Researcher: The target is a Fur family transcriptional regulator from Alteromonadaceae.

Target sequence: MMNQGQMGQVIQQAKQTCRNSGRGLTEKRQRVLEILLKTEAPMSAYELTDAYNQIAPAPIMAMSVYRILVFLESMKLAHRLHSANKYMACTQLSGQCDHPFPLFLICTLCQKVEETSVPTNLVRLLTQSTKKSGFLIAGSQLEINGLCSKCQSASSS

Starting minibinder: GREENFRRLLREFLAFYRALQGEFARRLEALRGSSSEAVERLIDEITVRYDDEADKFYGAVLAL

Folding the sequences together gives this model.
């Protein structure tokens, strides 16, 4: 989906974002982000470690990949999907890293994930509804399993 | 094989050693928040440096 020019633009923006925070997008951090940007489905830390070690000149340990993922998440360059403990690149890296309430639509057939935002008034209504049950929402994102349009078409007969 | 058990023990030891260093790094991360930019930059530099050295040692063990 992303072409070579788009990749370069995203990486340059990511470098600037990291520089503004006083932290660097090191070569290892950049390589992990590039793998996430090229993948069509979220990847676990171990899948990323294997992919990294297939293309890099020197090996990386899974723990180093995990800490890179924590870094990328802290810089809002990647998201962790809690339901699967897998990671994806933030799809809004081209100059907007503001995700007040991300919503991840996870296709259970093809595993592709669409990232979008929940309107603020809908979050408020959900909070009010769960408050009636005495439940306090503490999550920073919503993950919903379902079927994407392509998989709905393939499954209808 | 003959040295496979030794290589396995070395990898387990290095993983254990990295886990201990990882806990130290996590405790440093817990100090972030209202920390100054200079402190956060130092924490990041320390974390990156430890990970780079651990990866180098790991690579050296794999080359044996």
């Amino acid at each position: 989906m992303m072409n070579q020019g788009q990749m370069g633009q995203v990486i340059q923006q990511a470098k600037q974002t990291c520089r503004n925070s006083g932290r660097g997008l090191t070569e290892k951090r950049q390589r992990v982000l590039e793998i996430l940007l090229k993948t069509e489905a979220p990847m676990s830390a171990y899948e990323l470690t294997d992919a990294y070690n297939q293309i890099a000149p020197a090996p990386i340990m899974a723990m180093s990949v995990y800490r890179i993922l924590v870094f990328l998440e802290s810089m809002k360059l990647a998201h962790r999907l809690h339901s699967a403990n897998k990671y994806m690149a933030c799809t809004q890296l081209s100059g907007q890293c503001d995700h007040p309430f991300p919503l991840f639509l996870i296709c259970t057939l093809c595993q592709k994930v669409e990232e979008t935002s929940v309107p603020t008034n809908l979050v408020r209504l959900l909070t009010q509804s769960t408050k009636k049950s005495g439940f306090l929402i503490a999550g920073s994102q919503l993950e919903i399993n379902g079927l994407c349009s392509k998989c709905q078409s393939a499954s209808s007969s | 094989g003959r040295e496979e058990n030794f290589r396995r023990l070395l990898r387990e030891f290095l993983a254990f050693y990295r886990a201990l260093q990882g806990e130290f790094a996590r405790r440093l991360e817990a100090l972030r928040g209202s920390s100054s930019e200079a402190v956060e930059r130092l924490i990041d530099e320390i974390t990156v440096r430890y990970d780079d050295e651990a990866d180098k040692f790991y690579g050296a063990v794999l080359a044996l």

Modeller: All the structures and outcomes here are computed, and none is measured.

Researcher: What does R41N/D55L do? Both sit in the binder's second helix. R41 rests against target G22, while D55 forms a salt bridge with target K28, lies against I60, and hydrogen-bonds to S64 and the backbone of M61.

Modeller: It is predicted to impair binding, and no reliable complex emerges. Leucine can neither pair with lysine nor hydrogen-bond through its side chain, a likely cost, though R41N may contribute. The starting design remains the template, the best so far, on which each variant is built.

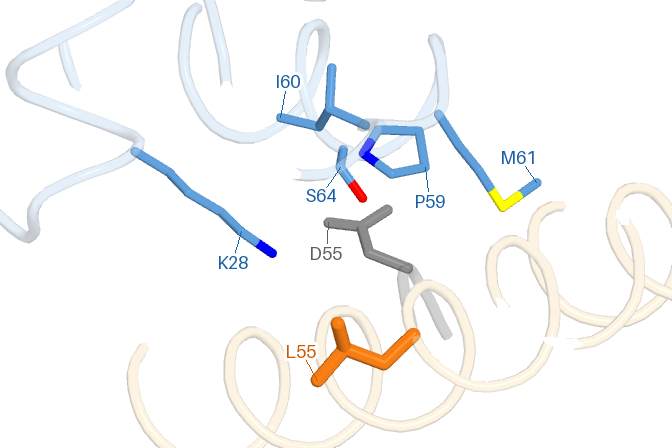
Binder substitution D55L is laid onto the template's pose near target K28, I60, M61 and S64, with the old side chain gray, the new one orange and target residues blue. Only one of the repeated predictions is pictured each time, with dashes for its possible hydrogen bonds; only those that persist from model to model count as bonds in the text.

Researcher: And V48D/Y58L, in the same helix? V48 grazes target T26 and R29, and Y58 lies across the target loop of P59, I60 and M61.

Modeller: This variant is inferior by the score, with its placement uncertain. Leucine may cover that nonpolar loop less well than a broad aromatic ring, but the added charge at binder position 48 could also be responsible.

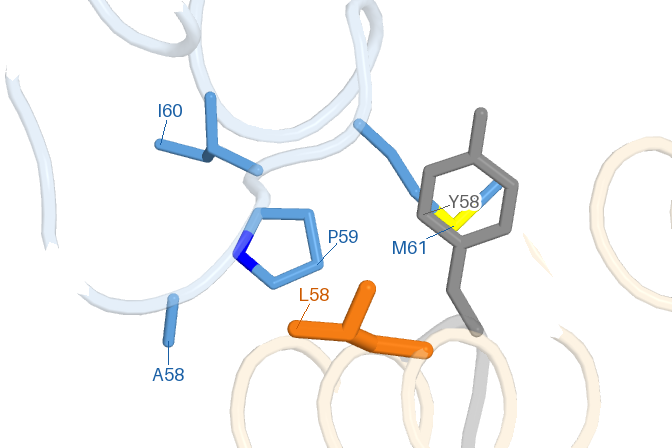
Y58L is overlaid on the template's pose beside target P59, I60 and M61.

Researcher: What about D55E alone, at the aspartate that meets target K28, I60, M61 and S64?

Modeller: The substitution is predicted to diminish binding, leaving no dependable pose. Glutamate keeps the charge but is a carbon longer, so I infer that the carboxylate needs a particular reach to meet its partners together.

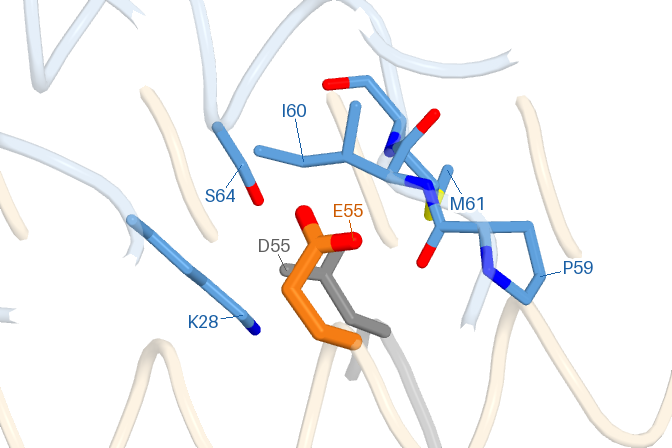
D55E is superimposed on the template's pose among target K28, I60, M61 and S64.

Researcher: Suppose it comes with a neighbour, as A54N/D55E? Binder A54 only brushes target M61.

Modeller: The pair is also predicted to impair binding, and the binder finds no settled position. D55E does that by itself, so all we learn about asparagine is that it offers no rescue.

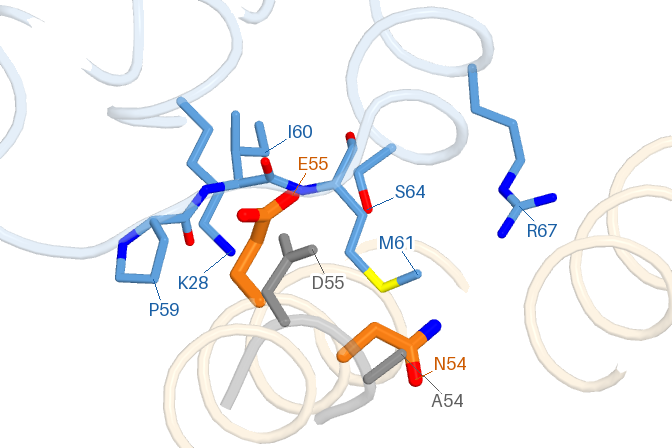
A54N/D55E appears on the template's pose with target K28, M61, S64 and R67.

Researcher: How does D55S fare, putting a small polar residue against target K28 and S64?

Modeller: By the score it is inferior, again without a trustworthy complex. Serine can hydrogen-bond, but it is short and neutral. Taken with glutamate, this suggests that the site needs both aspartate's charge and its length.

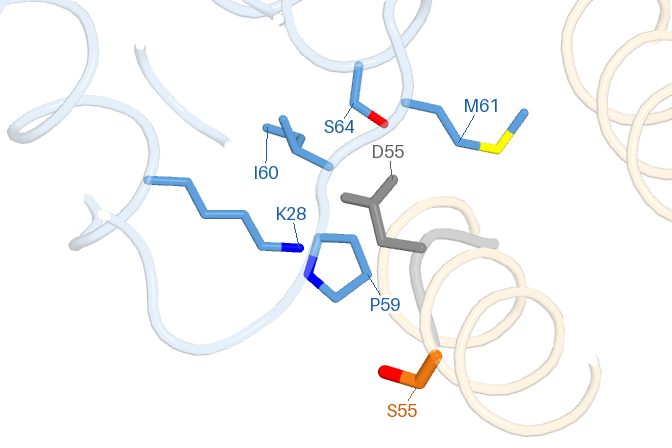
D55S is placed on the template's pose near target K28, M61 and S64.

Researcher: What happens with R32D/D52Q? R32, in the binder's loop, has no lasting target contact. D52, in the second helix, forms a salt bridge with target K28.

Modeller: Binding is predicted to diminish, and the docking becomes unreliable. Losing the charge opposite K28 is a plausible cause, although this variant cannot separate that from the charge reversal in the loop.

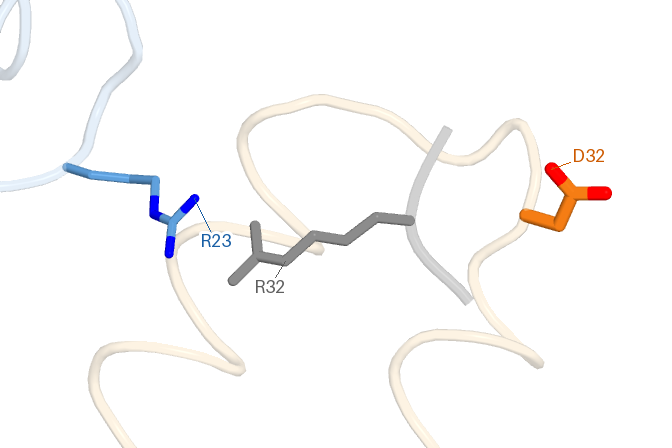
R32D is laid onto the template's pose with target R23.

Researcher: And D55V/Y58F? That changes the aspartate at target K28 and S64, along with the tyrosine on the P59 to M61 loop.

Modeller: Together they are predicted to impair binding, with no convincing arrangement of the chains. Phenylalanine keeps the ring, whereas valine gives up all of aspartate's polar bonds. I suspect valine, but the loss of tyrosine's hydroxyl is not tested separately.

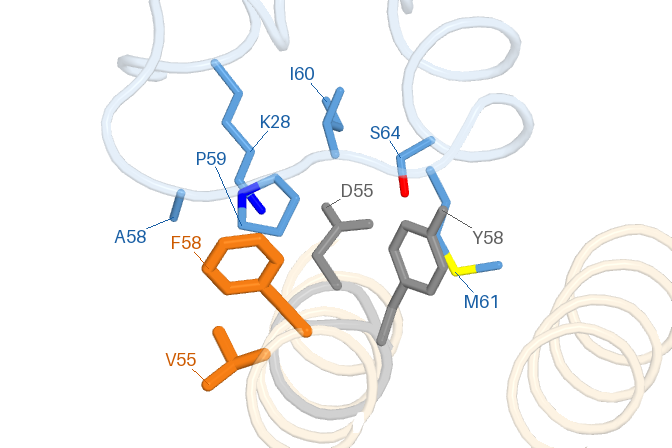
D55V/Y58F is overlaid on the template's pose beside target K28, P59, I60, M61 and S64.

Researcher: What of Y58R/L62A? Binder Y58 covers target P59, I60 and M61, and L62, near the end of the same helix, leans on P59.

Modeller: That combination is inferior by the score and cannot be placed with confidence. Arginine brings a charge to a nonpolar patch, and alanine offers less surface to the proline. Either could loosen this end of the interface.

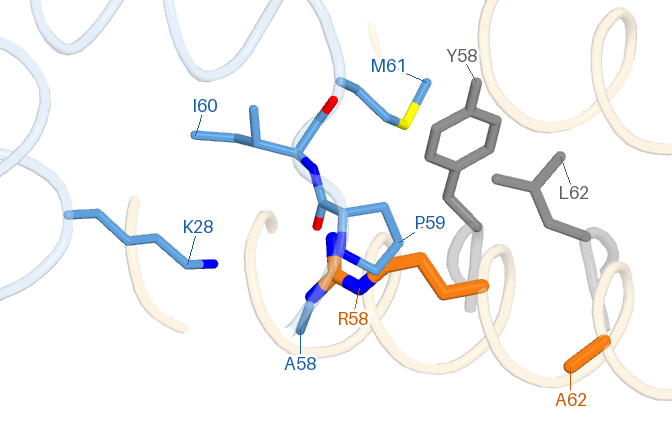
Y58R/L62A is shown on the template's pose against target P59, I60 and M61.

Researcher: Binder D51, in the second helix, makes a salt bridge with target R67. What does D51N do?

Modeller: It is predicted to diminish binding, and the pose is no longer dependable. Asparagine has nearly the same size and shape as aspartate, which points to the negative charge as what matters opposite this arginine.

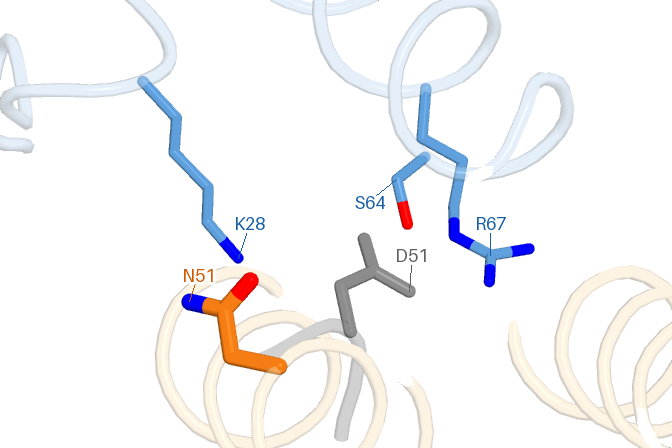
D51N is superimposed on the template's pose near target K28, S64 and R67.

Researcher: How about A54F/L62F, where the binder's alanine skims target M61 and its leucine touches P59?

Modeller: The score rates it inferior, and no credible complex forms in the prediction. Aromatic rings often suit methionine and proline, but one or both may be too bulky here. There are no reliable new contacts to check that against.

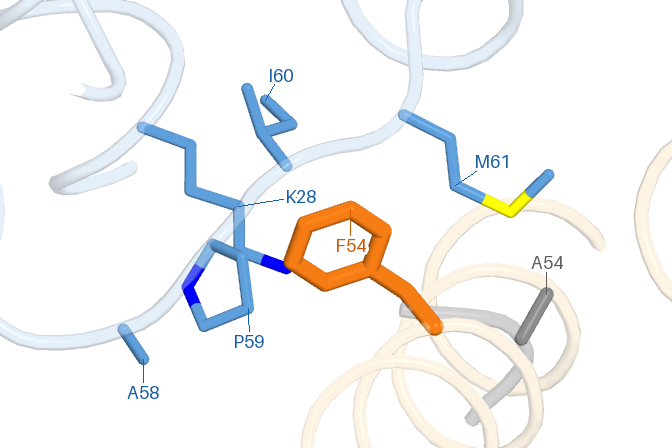
A54F is placed on the template's pose beside target P59, I60 and M61.

Researcher: And D52Q by itself, at the salt bridge with target K28?

Modeller: Alone, it is predicted to impair binding and leaves the pose in doubt, so the earlier pair did not need R32D to have that effect. Neutral glutamine apparently cannot replace the acid, even with binder D55 still available to the same lysine.

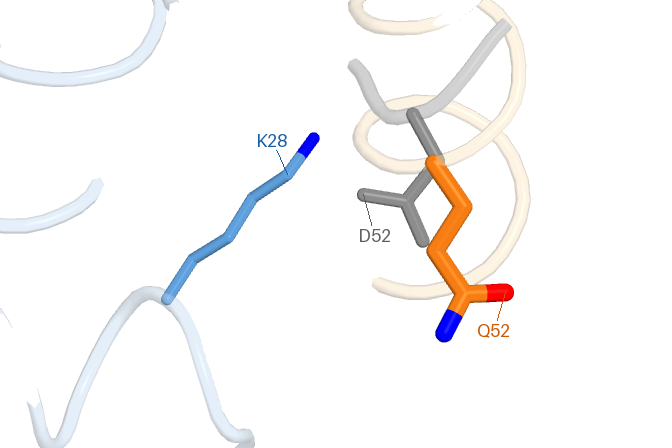
D52Q is laid onto the template's pose opposite target K28.

Researcher: What does G1S/G22A do? G1 is the binder's first residue, its G22 lies within the first helix, and neither holds a steady contact with the target.

Modeller: It is predicted to boost binding greatly and becomes the template. Neither new residue has a steady target contact either, and binder R18 and L62 lose their packing against target M61 and P59, respectively. The contacts therefore do not explain the gain. Alanine favors a helix more than glycine does, so G22A may steady the fold, but the two substitutions are never separated.

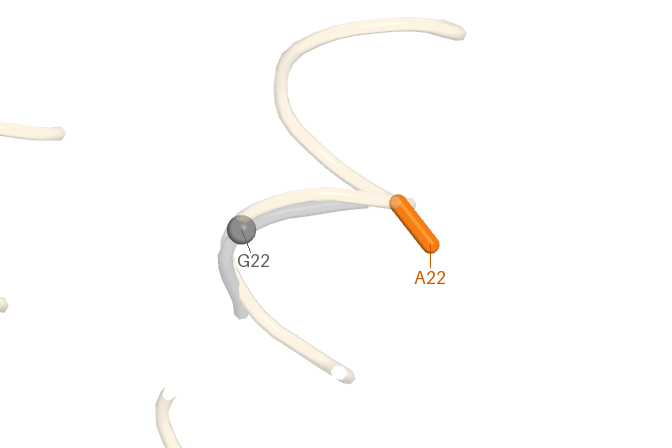
G22A is shown with the old binder laid onto the new pose and no target residue close enough to draw.

Researcher: On that template, what about E3A/Y50F? E3, in the first helix, has no regular target partner, and Y50, in the second, just grazes target R67.

Modeller: This variant is inferior by the score. A3 has no partner either, and F50 grazes R67 as tyrosine did. With the contacts essentially unchanged, it is unclear whether the lost charge or the lost hydroxyl matters.

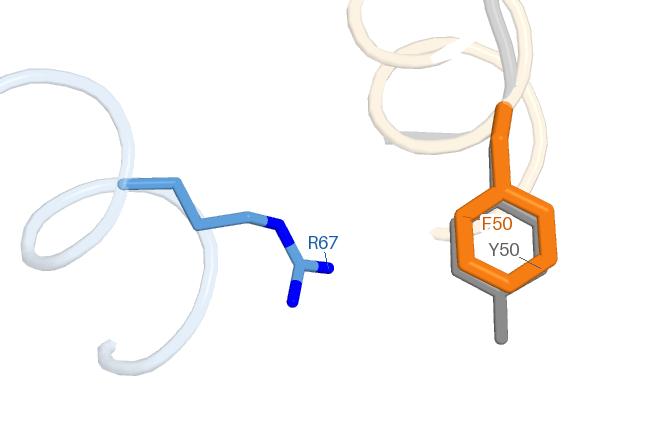
Y50F is shown beside target R67.

Researcher: And Q21K? Binder Q21 is in the first helix, without a persistent target contact.

Modeller: Lysine there is predicted to improve binding, and it joins G1S/G22A in the template. It makes no persistent target contact itself, so any benefit is presumably indirect, perhaps through helix stability or the binder's surface charge.

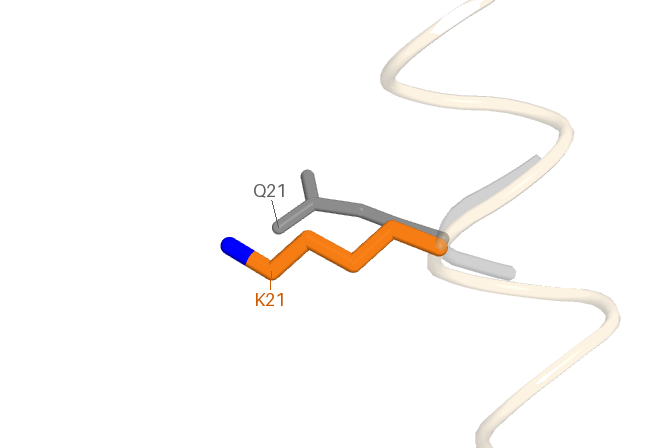
Q21K is shown with no target residue near enough to draw.

Researcher: What does D55E do in this background? The aspartate still engages target K28, I60, M61 and S64.

Modeller: It is predicted to impair binding severely, and the complex is again unreliable. The changes elsewhere do not seem to make room for a longer acid. The drop may be larger now because the template has more to lose.

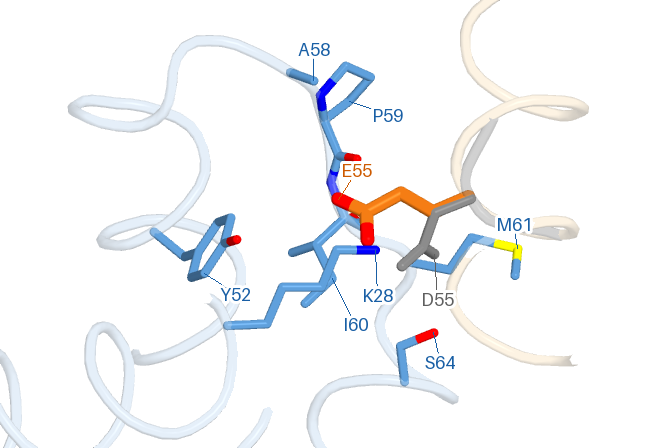
D55E is overlaid on the template's pose among target K28, Y52, I60, M61 and S64.

Researcher: How does Y50M/A54R turn out? Binder Y50 lightly touches target R67, and A54 lightly touches M61.

Modeller: The pair is predicted to diminish binding. R54 packs against M61, but brings its positive charge close to target R67. M50 has no steady target contact, and binder D51 stops packing against target S64. Repulsion between the arginines may outweigh the added packing, though losing the tyrosine could count too.

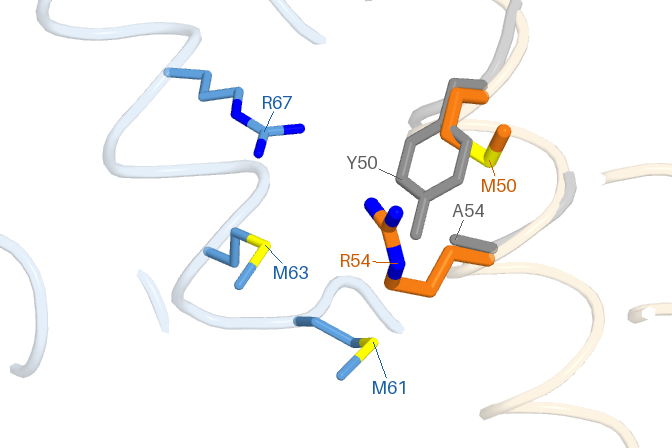
Y50M/A54R is shown with target M61, M63 and R67.

Researcher: What about R41D/D55W? Binder R41 rests on target G22, and D55 has its site among K28, I60, M61 and S64.

Modeller: By the score it is far inferior, with no trustworthy placement. Tryptophan puts a large neutral ring where a small acid fitted, which probably disrupts the site. The charge reversal at binder position 41 may add to that.

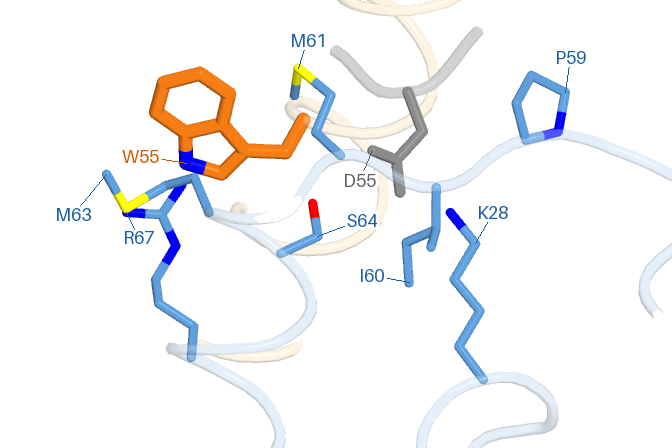
D55W is superimposed on the template's pose near target K28, I60, M61, S64 and R67.

Researcher: Which design is best overall?

Modeller: The one carrying G1S/Q21K/G22A. It is far superior to the start by the score, and its interface is predicted with confidence.

Final sequence: SREENFRRLLREFLAFYRALKAEFARRLEALRGSSSEAVERLIDEITVRYDDEADKFYGAVLAL

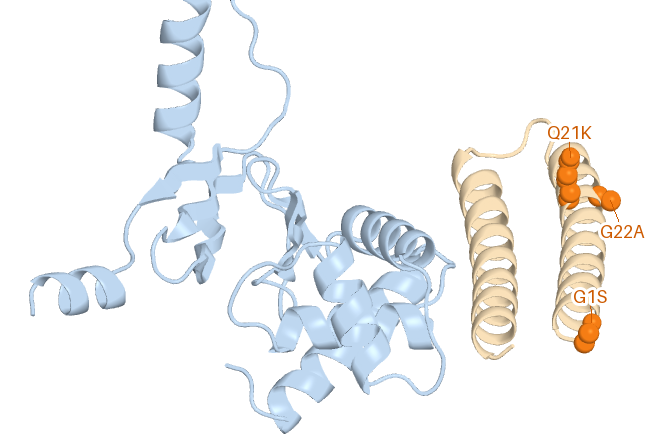
The whole final complex has the target in pale blue, the binder in pale orange and the side chains that differ from the start as orange spheres.

Researcher: So what does this target want from a binder?

Modeller: The predictions favor a helix that presents acids to the target's basic residues. Binder D55 is the best-supported requirement: it pairs with target K28, packs against I60, and hydrogen-bonds to S64 and the M61 backbone, and neither glutamate nor serine can stand in. Binder D51 and D52 pair with target R67 and K28, respectively, and a neutral amide at either position is predicted to impair binding. In the final complex, binder E40 and D44 extend the pattern to target R23 and R29, though neither is varied.

Beside these acids, binder Y58 covers target P59, I60 and M61, and binder R41 rests on target G22. Both seem worth keeping, with the caveat that they only ever change alongside another residue.

The predictions argue against neutralizing the central acids or lengthening D55 and, less firmly, against bulk at binder positions 54 and 62 or positive charge near target R67. They favor keeping the contact face intact and refining the rest of the binder, where the gains come from S1 with A22, and from K21, all without steady target contacts.